# Reshaping a nanobody against a response regulator domain

The starting design is a 124-residue nanobody with no settled place on its target, a response regulatory domain-containing protein from the Parcubacteria group. All structures and binding effects here are computed, and none has been measured.

Target sequence: MHKRKVLIGEDEKNISEMYKIAFEKFGYNAVTASNGKEVIDVAQKELPDIVLLDINMPIKDGFQVLKDISEQEDIYQIFRSIPVVILSNYNNPQDIDYCMRMGAQDYIIKSEWTPADIVKKIDDLLNDL

Starting nanobody: QVQLVESGGGLVQTGDSLRLSCAASGRTSKIRAMGWFRQAPGKERELVAAIIVKNGIEYYADFAKGRFTISRDNAKNMLYLRMSSLKPEDTAVYYCAAVLLGFWLDRGDPTDYWGQGTQVTVSS

Predicted starting complex, target first:
Amino acid sequence: MHKRKVLIGEDEKNISEMYKIAFEKFGYNAVTASNGKEVIDVAQKELPDIVLLDINMPIKDGFQVLKDISEQEDIYQIFRSIPVVILSNYNNPQDIDYCMRMGAQDYIIKSEWTPADIVKKIDDLLNDL
Amino acid sequence: QVQLVESGGGLVQTGDSLRLSCAASGRTSKIRAMGWFRQAPGKERELVAAIIVKNGIEYYADFAKGRFTISRDNAKNMLYLRMSSLKPEDTAVYYCAAVLLGFWLDRGDPTDYWGQGTQVTVSS
């Protein structure tokens, strides 16, 4: 049986490691990226089942990753079968609206949920797909 | 795996209102977004309005703002387009569309499912 693979795009290492451990405890294969360029490169290499994408990242932020997916054909082809869920502390409606319009599958506010809750939400999402 | 069937088109006069319906059936639980497109004779198909199923966020083309309203009945898997203040330039075949992943309706291309279309004709 093939383990599901999550890509965690998060620049802060303690937060990234916290989610990695939480997903691994639930039976996932978890891989990480620390900026938006790495998210795209790692997604191409690893072909994860889902991407969790923080917005505030160096080099290329999460907004720009979504924009690149929507505007660049080669990047779109990588992500066309991979849901992207925003996992962010940014909670204003304008940011949420933008991400959803650009193709994000969902938007989760990090501060509202424990890591275990987020794992459960992602697992439920993938089972519905 | 998803079928979309439009209804409600017809011949109307300038200034009239009309409501289009789209019934979705099959594996509808996976639909991320639904929308309406239109194609006038000799023109390319263009987005009219779209709605994201999970949170109800609506998107309208500029020509539709203020005149058209998209809505969805989640329990019935029905999508609607209420069109008011209709003009001859709204004459087109109107298509219901759905995507399962992402939101690319305005790229003109990667929509997973299309209906057969319903004709709307607006006379002077």

Residues are numbered sequentially along each chain, without an antibody numbering scheme. Mutations fall in the nanobody's binding loops, CDR1, CDR2 and CDR3, and each variant is compared with its parent, the best design so far.

## R32W

R32W is expected to leave affinity about the same. An aromatic ring replaces a positive charge in CDR1, but neither version has a reliable pose, so there are no contacts to compare. The starting design remains the parent.

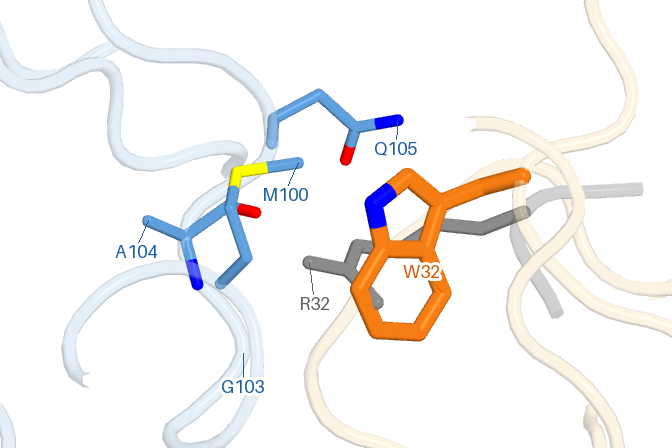
R32W, with the old side chain in gray, the new one in orange, and target residues M100, G103, A104 and Q105 in blue. Dashes in these pictures mark polar contacts in a single prediction; the text follows the consensus of the predictions, so the two can differ.

## R32V + R107S

Together, R32V + R107S are expected to reduce affinity. CDR1 and CDR3 each trade an arginine for a smaller, neutral residue. With the pose still uncertain, contacts cannot explain the loss, and both mutations are dropped.

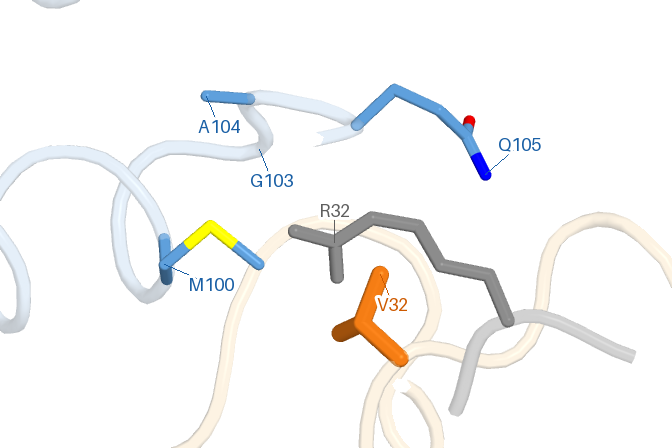
R32V with target residues M100, G103, A104 and Q105.

## K30S + I57L

K30S + I57L is expected to enhance affinity and becomes the parent. The nanobody now adopts a defined pose. In CDR1, S30 hydrogen-bonds to the backbone of target D128, while L57 in CDR2 rests against target D97 and R101.

A short polar side chain may fit beside D128 more easily than lysine, and leucine's branching may suit the helix carrying D97. Either mutation could account for the gain.

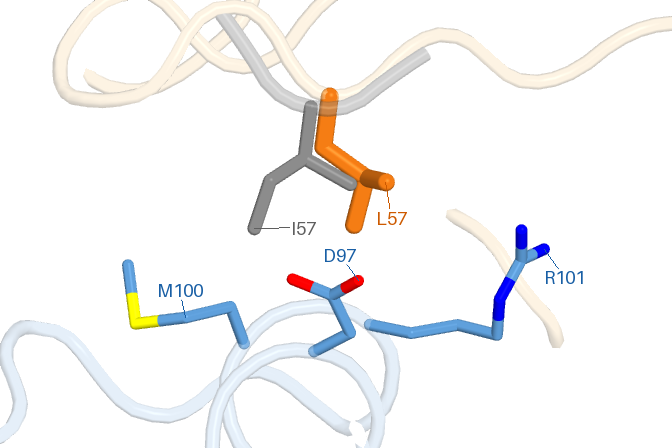
I57L with target residues D97, M100 and R101.

## S30L + L57E

A large reduction in affinity is expected from S30L + L57E, so the parent stays. The defined pose disappears. Leucine brings nonpolar bulk where binder S30 bonded to target D128, and glutamate puts a negative charge where binder L57 lay against acidic target D97. Crowding and repulsion are both plausible causes.

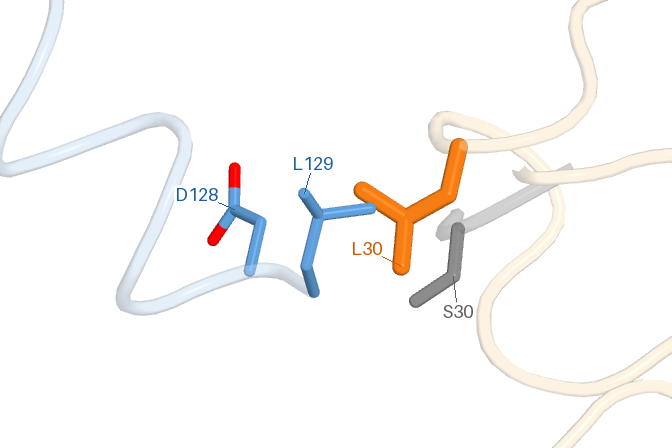
S30L with target residues D128 and L129.

## G102F + R107E

The CDR3 pair G102F + R107E is expected to reduce affinity sharply and is discarded. Again, no reliable pose remains.

In the parent, R107 forms a salt bridge with target E73, lies against Y76 and bonds to the backbone of S70. Reversing its charge probably repels E73. Binder G102 only grazes target G103 and Q105, but phenylalanine could crowd that spot or restrict the loop's shape.

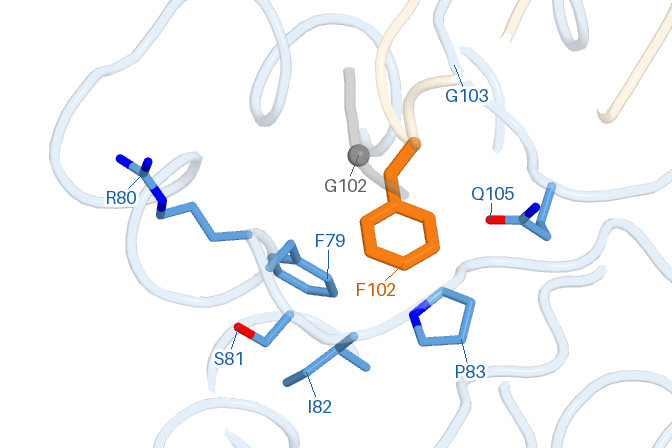
G102F with target residues F79 through P83, G103 and Q105.

## L100K

On its own, L100K is expected to enhance affinity, and it carries forward. This CDR3 position keeps its backbone hydrogen bond to target Q105. Lysine adds a salt bridge with target D128, a hydrogen bond to that residue's backbone and packing against L129. A long, positive side chain seems to suit the target's acidic C-terminal end.

Binder Q1, R27 and S29 also gain contacts there, while R107 loses its bond to target S70.

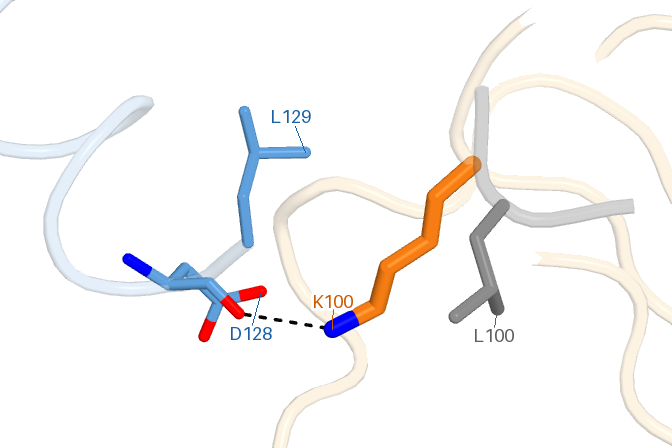
L100K with target residues D128 and L129.

## S30N + L101V

Little change in affinity is expected from S30N + L101V, and neither is kept. Binder N30 still hydrogen-bonds to target D128, and V101 in CDR3 covers much the same surface as leucine, including target S81 and P83. Some neighboring backbone bonds are lost and another forms. Both positions appear to tolerate a chemically similar replacement.

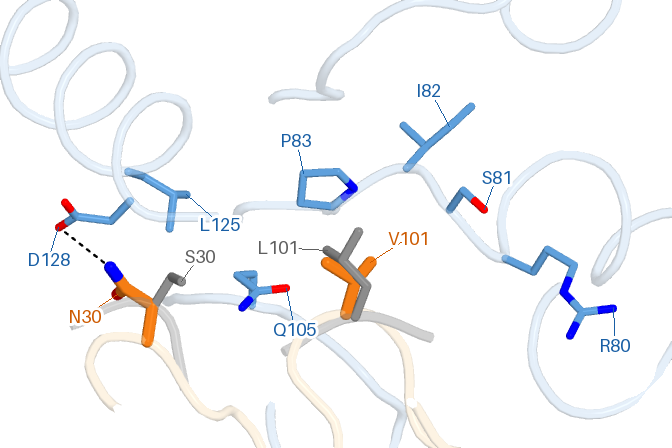
L101V and S30N with target residues R80 through P83, Q105, L125 and D128.

## N55V + F103W

With N55V + F103W, enhanced affinity is expected, making this the new parent. Binder F103 in CDR3 only brushes target Y76, whereas tryptophan settles against I69, S70, Y76, M102 and G103. In CDR2, V55 gives up asparagine's hydrogen bond to target D97 but stays against M100.

The larger ring plausibly fills a mostly hydrophobic patch, although its effect cannot be separated from that of N55V.

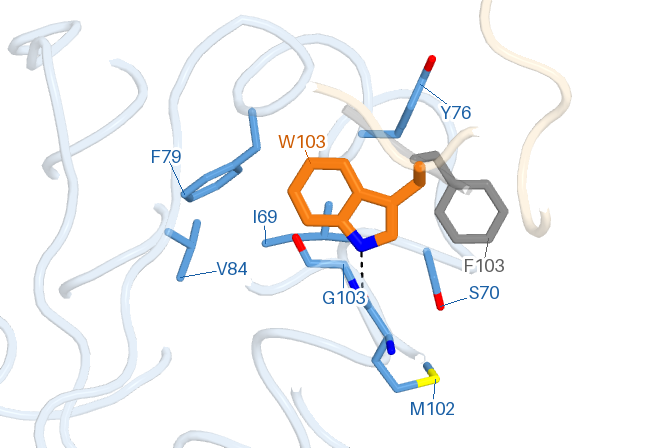
F103W with target residues I69, S70, Y76, F79, V84, M102 and G103.

## R32W on the current parent

In this background, R32W is expected to reduce affinity and is set aside. Arginine bonds to the backbone of target M100 and touches G103. Tryptophan instead bonds to the backbone of A104 and spreads across M100, G103 and Q105.

Meanwhile, binder S29 and S30 lose their backbone bonds to target D128, and S30 loses another to Q105. Accommodating the ring may cost CDR1 more than the extra packing returns.

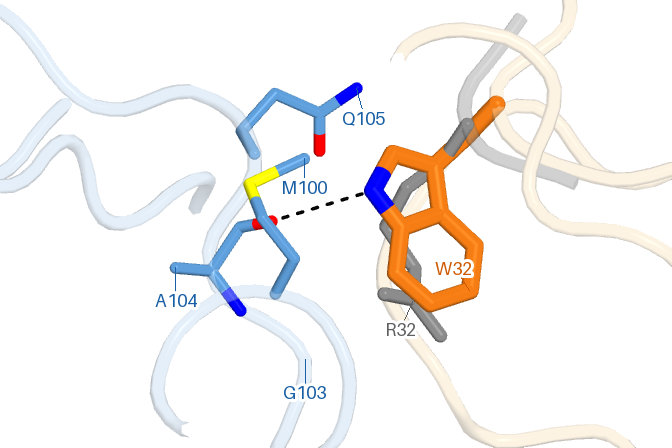
R32W with target residues M100, G103, A104 and Q105.

## T28I + R32W + W104G

The combination T28I + R32W + W104G is expected to enhance affinity, and all three carry forward. Binder W32 keeps arginine's bond to the backbone of target M100 and adds one to A104. Binder I28 loses threonine's faint contact with target D128, while G104 skims target Y76, replacing a tryptophan with no steady partner.

Binder S29 and S30 again lose backbone bonds to target D128, but R27 gains a salt bridge to it, and L57 and Y59 engage target R101. Because R32W alone fares worse on the same parent, at least one companion mutation matters, perhaps by letting the loops settle differently.

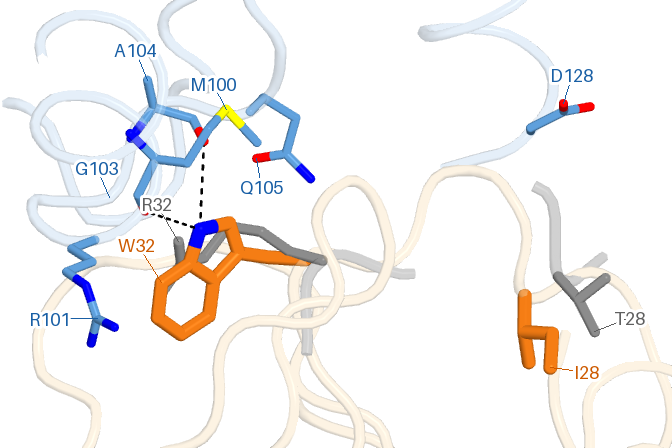
R32W and T28I with target residues M100, R101, G103, A104, Q105 and D128.

## L101G + W103V

L101G + W103V is expected to reduce affinity greatly, leaving the parent in place. Glycine gives up leucine's packing against target S81, I82 and P83. The parent's W103 nestles among target residues including L66, I69, Y76, F79 and V84, and bonds to the backbones of F79 and I82. Valine reaches only I69 and Y76, and its side chain cannot hydrogen-bond.

Together, the smaller residues probably hollow out the interface's hydrophobic center, and regained CDR1 backbone bonds do not compensate.

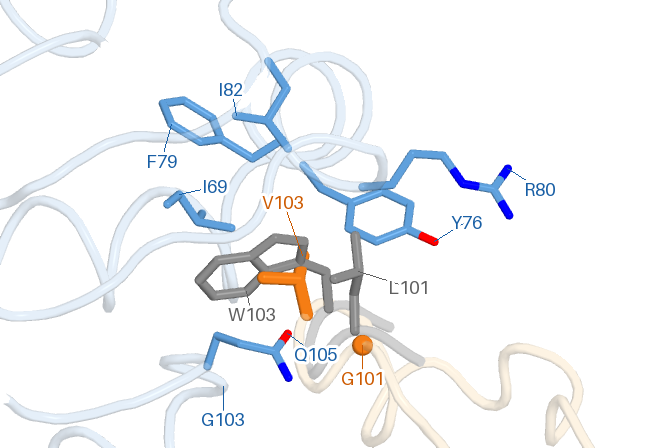
W103V and L101G with target residues I69, Y76, F79, R80, I82, G103 and Q105.

## G56D + E58T

Affinity is expected to hold roughly steady with G56D + E58T, so the parent stays. In CDR2, position 56 has no lasting target contact either way. Binder T58 gains a backbone hydrogen bond to target R101, which glutamate hardly reaches, but this brings no evident benefit.

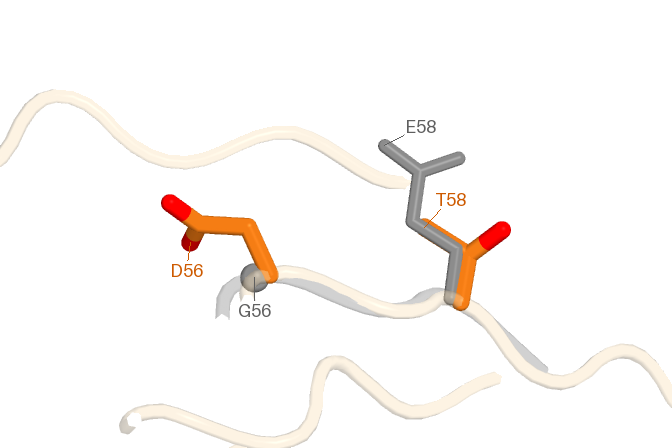
E58T and G56D, with no target residue close enough to be drawn.

## R27K

R27K is expected to make little difference to affinity and is not retained. Lysine preserves arginine's salt bridge with target D128, suggesting that either positive side chain serves at this CDR1 position.

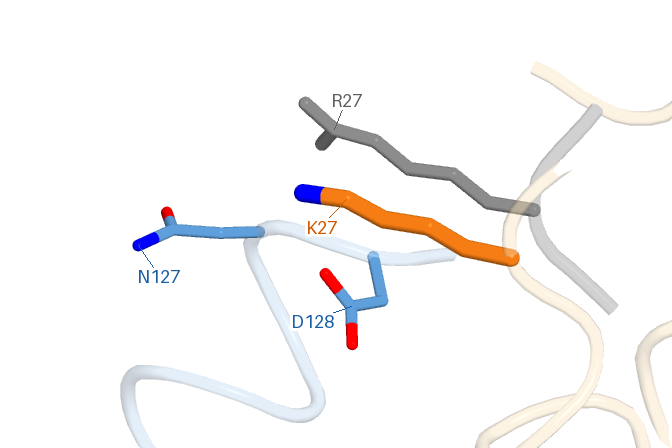
R27K with target residues N127 and D128.

## I31L + E58T + L105R

For I31L + E58T + L105R, a steep reduction in affinity is expected, and the variant is dropped. Binder positions 31 and 58 lose their light contacts with target Q105 and R101. Binder R105 gains a backbone bond to target Y76, where leucine had no steady contact.

The damage may be indirect: binder R27 loses its salt bridge, S30 its bond to target Q105, and W32 its bond to target M100. No single mutation can be blamed.

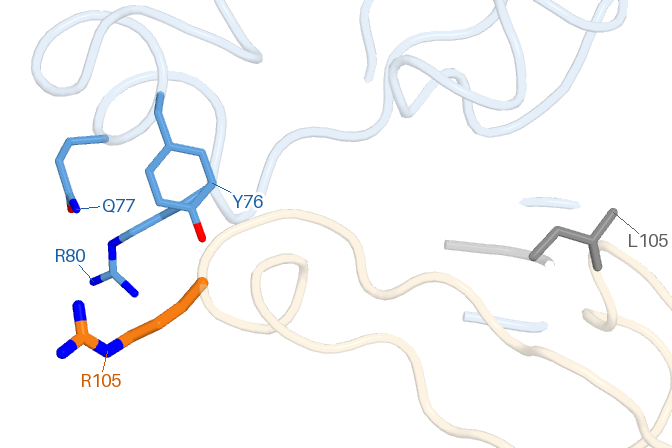
L105R, with the old binder laid onto the new pose, beside target residues Y76, Q77 and R80.

## I31N + G104N

I31N + G104N is expected to reduce affinity and is not kept. Both asparagines turn glancing contacts into hydrogen bonds, N31 with target Q105 and D128, and N104 with target Y76. Further bonds appear elsewhere, but binder S30 loses its hold on Q105 and D128.

N31 may simply take over its neighbor's partners, and the added polar groups may not repay the cost of shedding water.

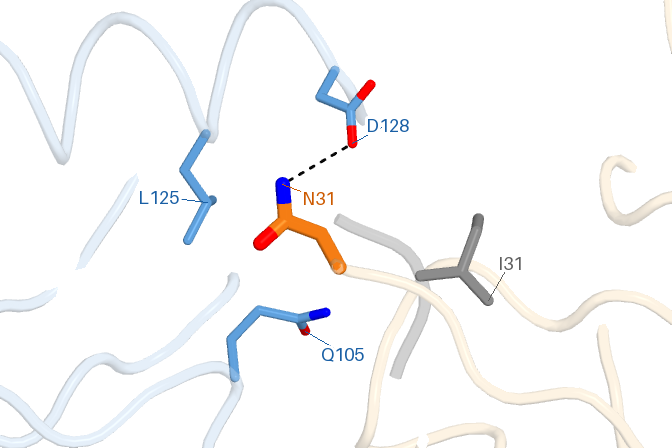
I31N with target residues Q105, L125 and D128.

## The resulting design

The best design overall carries T28I + K30S + R32W + N55V + I57L + L100K + F103W + W104G. It has a confidently modelled interface and is expected to bind far more strongly than the start.

Final nanobody: QVQLVESGGGLVQTGDSLRLSCAASGRISSIWAMGWFRQAPGKERELVAAIIVKVGLEYYADFAKGRFTISRDNAKNMLYLRMSSLKPEDTAVYYCAAVKLGWGLDRGDPTDYWGQGTQVTVSS

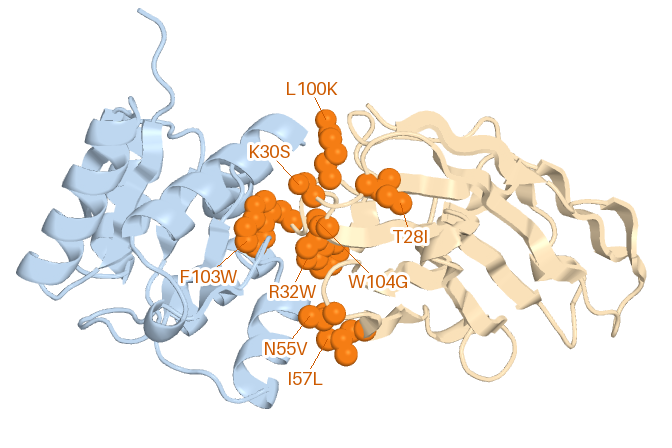
The final complex, with the target in pale blue, the binder in pale orange and side chains that differ from the start as orange spheres.

## What this target wants from a binder

The predictions favor substantial hydrophobic side chains in CDR3. Tryptophan at binder position 103 fills the patch around target I69, Y76 and F79 while bonding to its backbone. Leucine at binder position 101 covers target S81 to P83, where valine also appears acceptable.

Around that center, they favor complementary charges. Binder R27 pairs with target D128, and lysine serves about as well. Binder K54, R107 and D109 pair with target D106, E73 and R80, respectively. Lysine is preferred over leucine at binder position 100, although only its backbone bond to target Q105 persists in the final model.

In CDR1, a small polar residue at position 30 suits target D128, while W32 is favored only alongside other mutations. In CDR2, I52, V55, L57 and Y59 provide largely nonpolar packing along the target helix from D97 to R101.

The predictions argue against shrinking binder positions 101 and 103 together, and against combinations that put glutamate at 57 or 107 or nonpolar bulk at 30 or 102. They also disfavor new contacts gained at the expense of CDR1's existing hold on target Q105.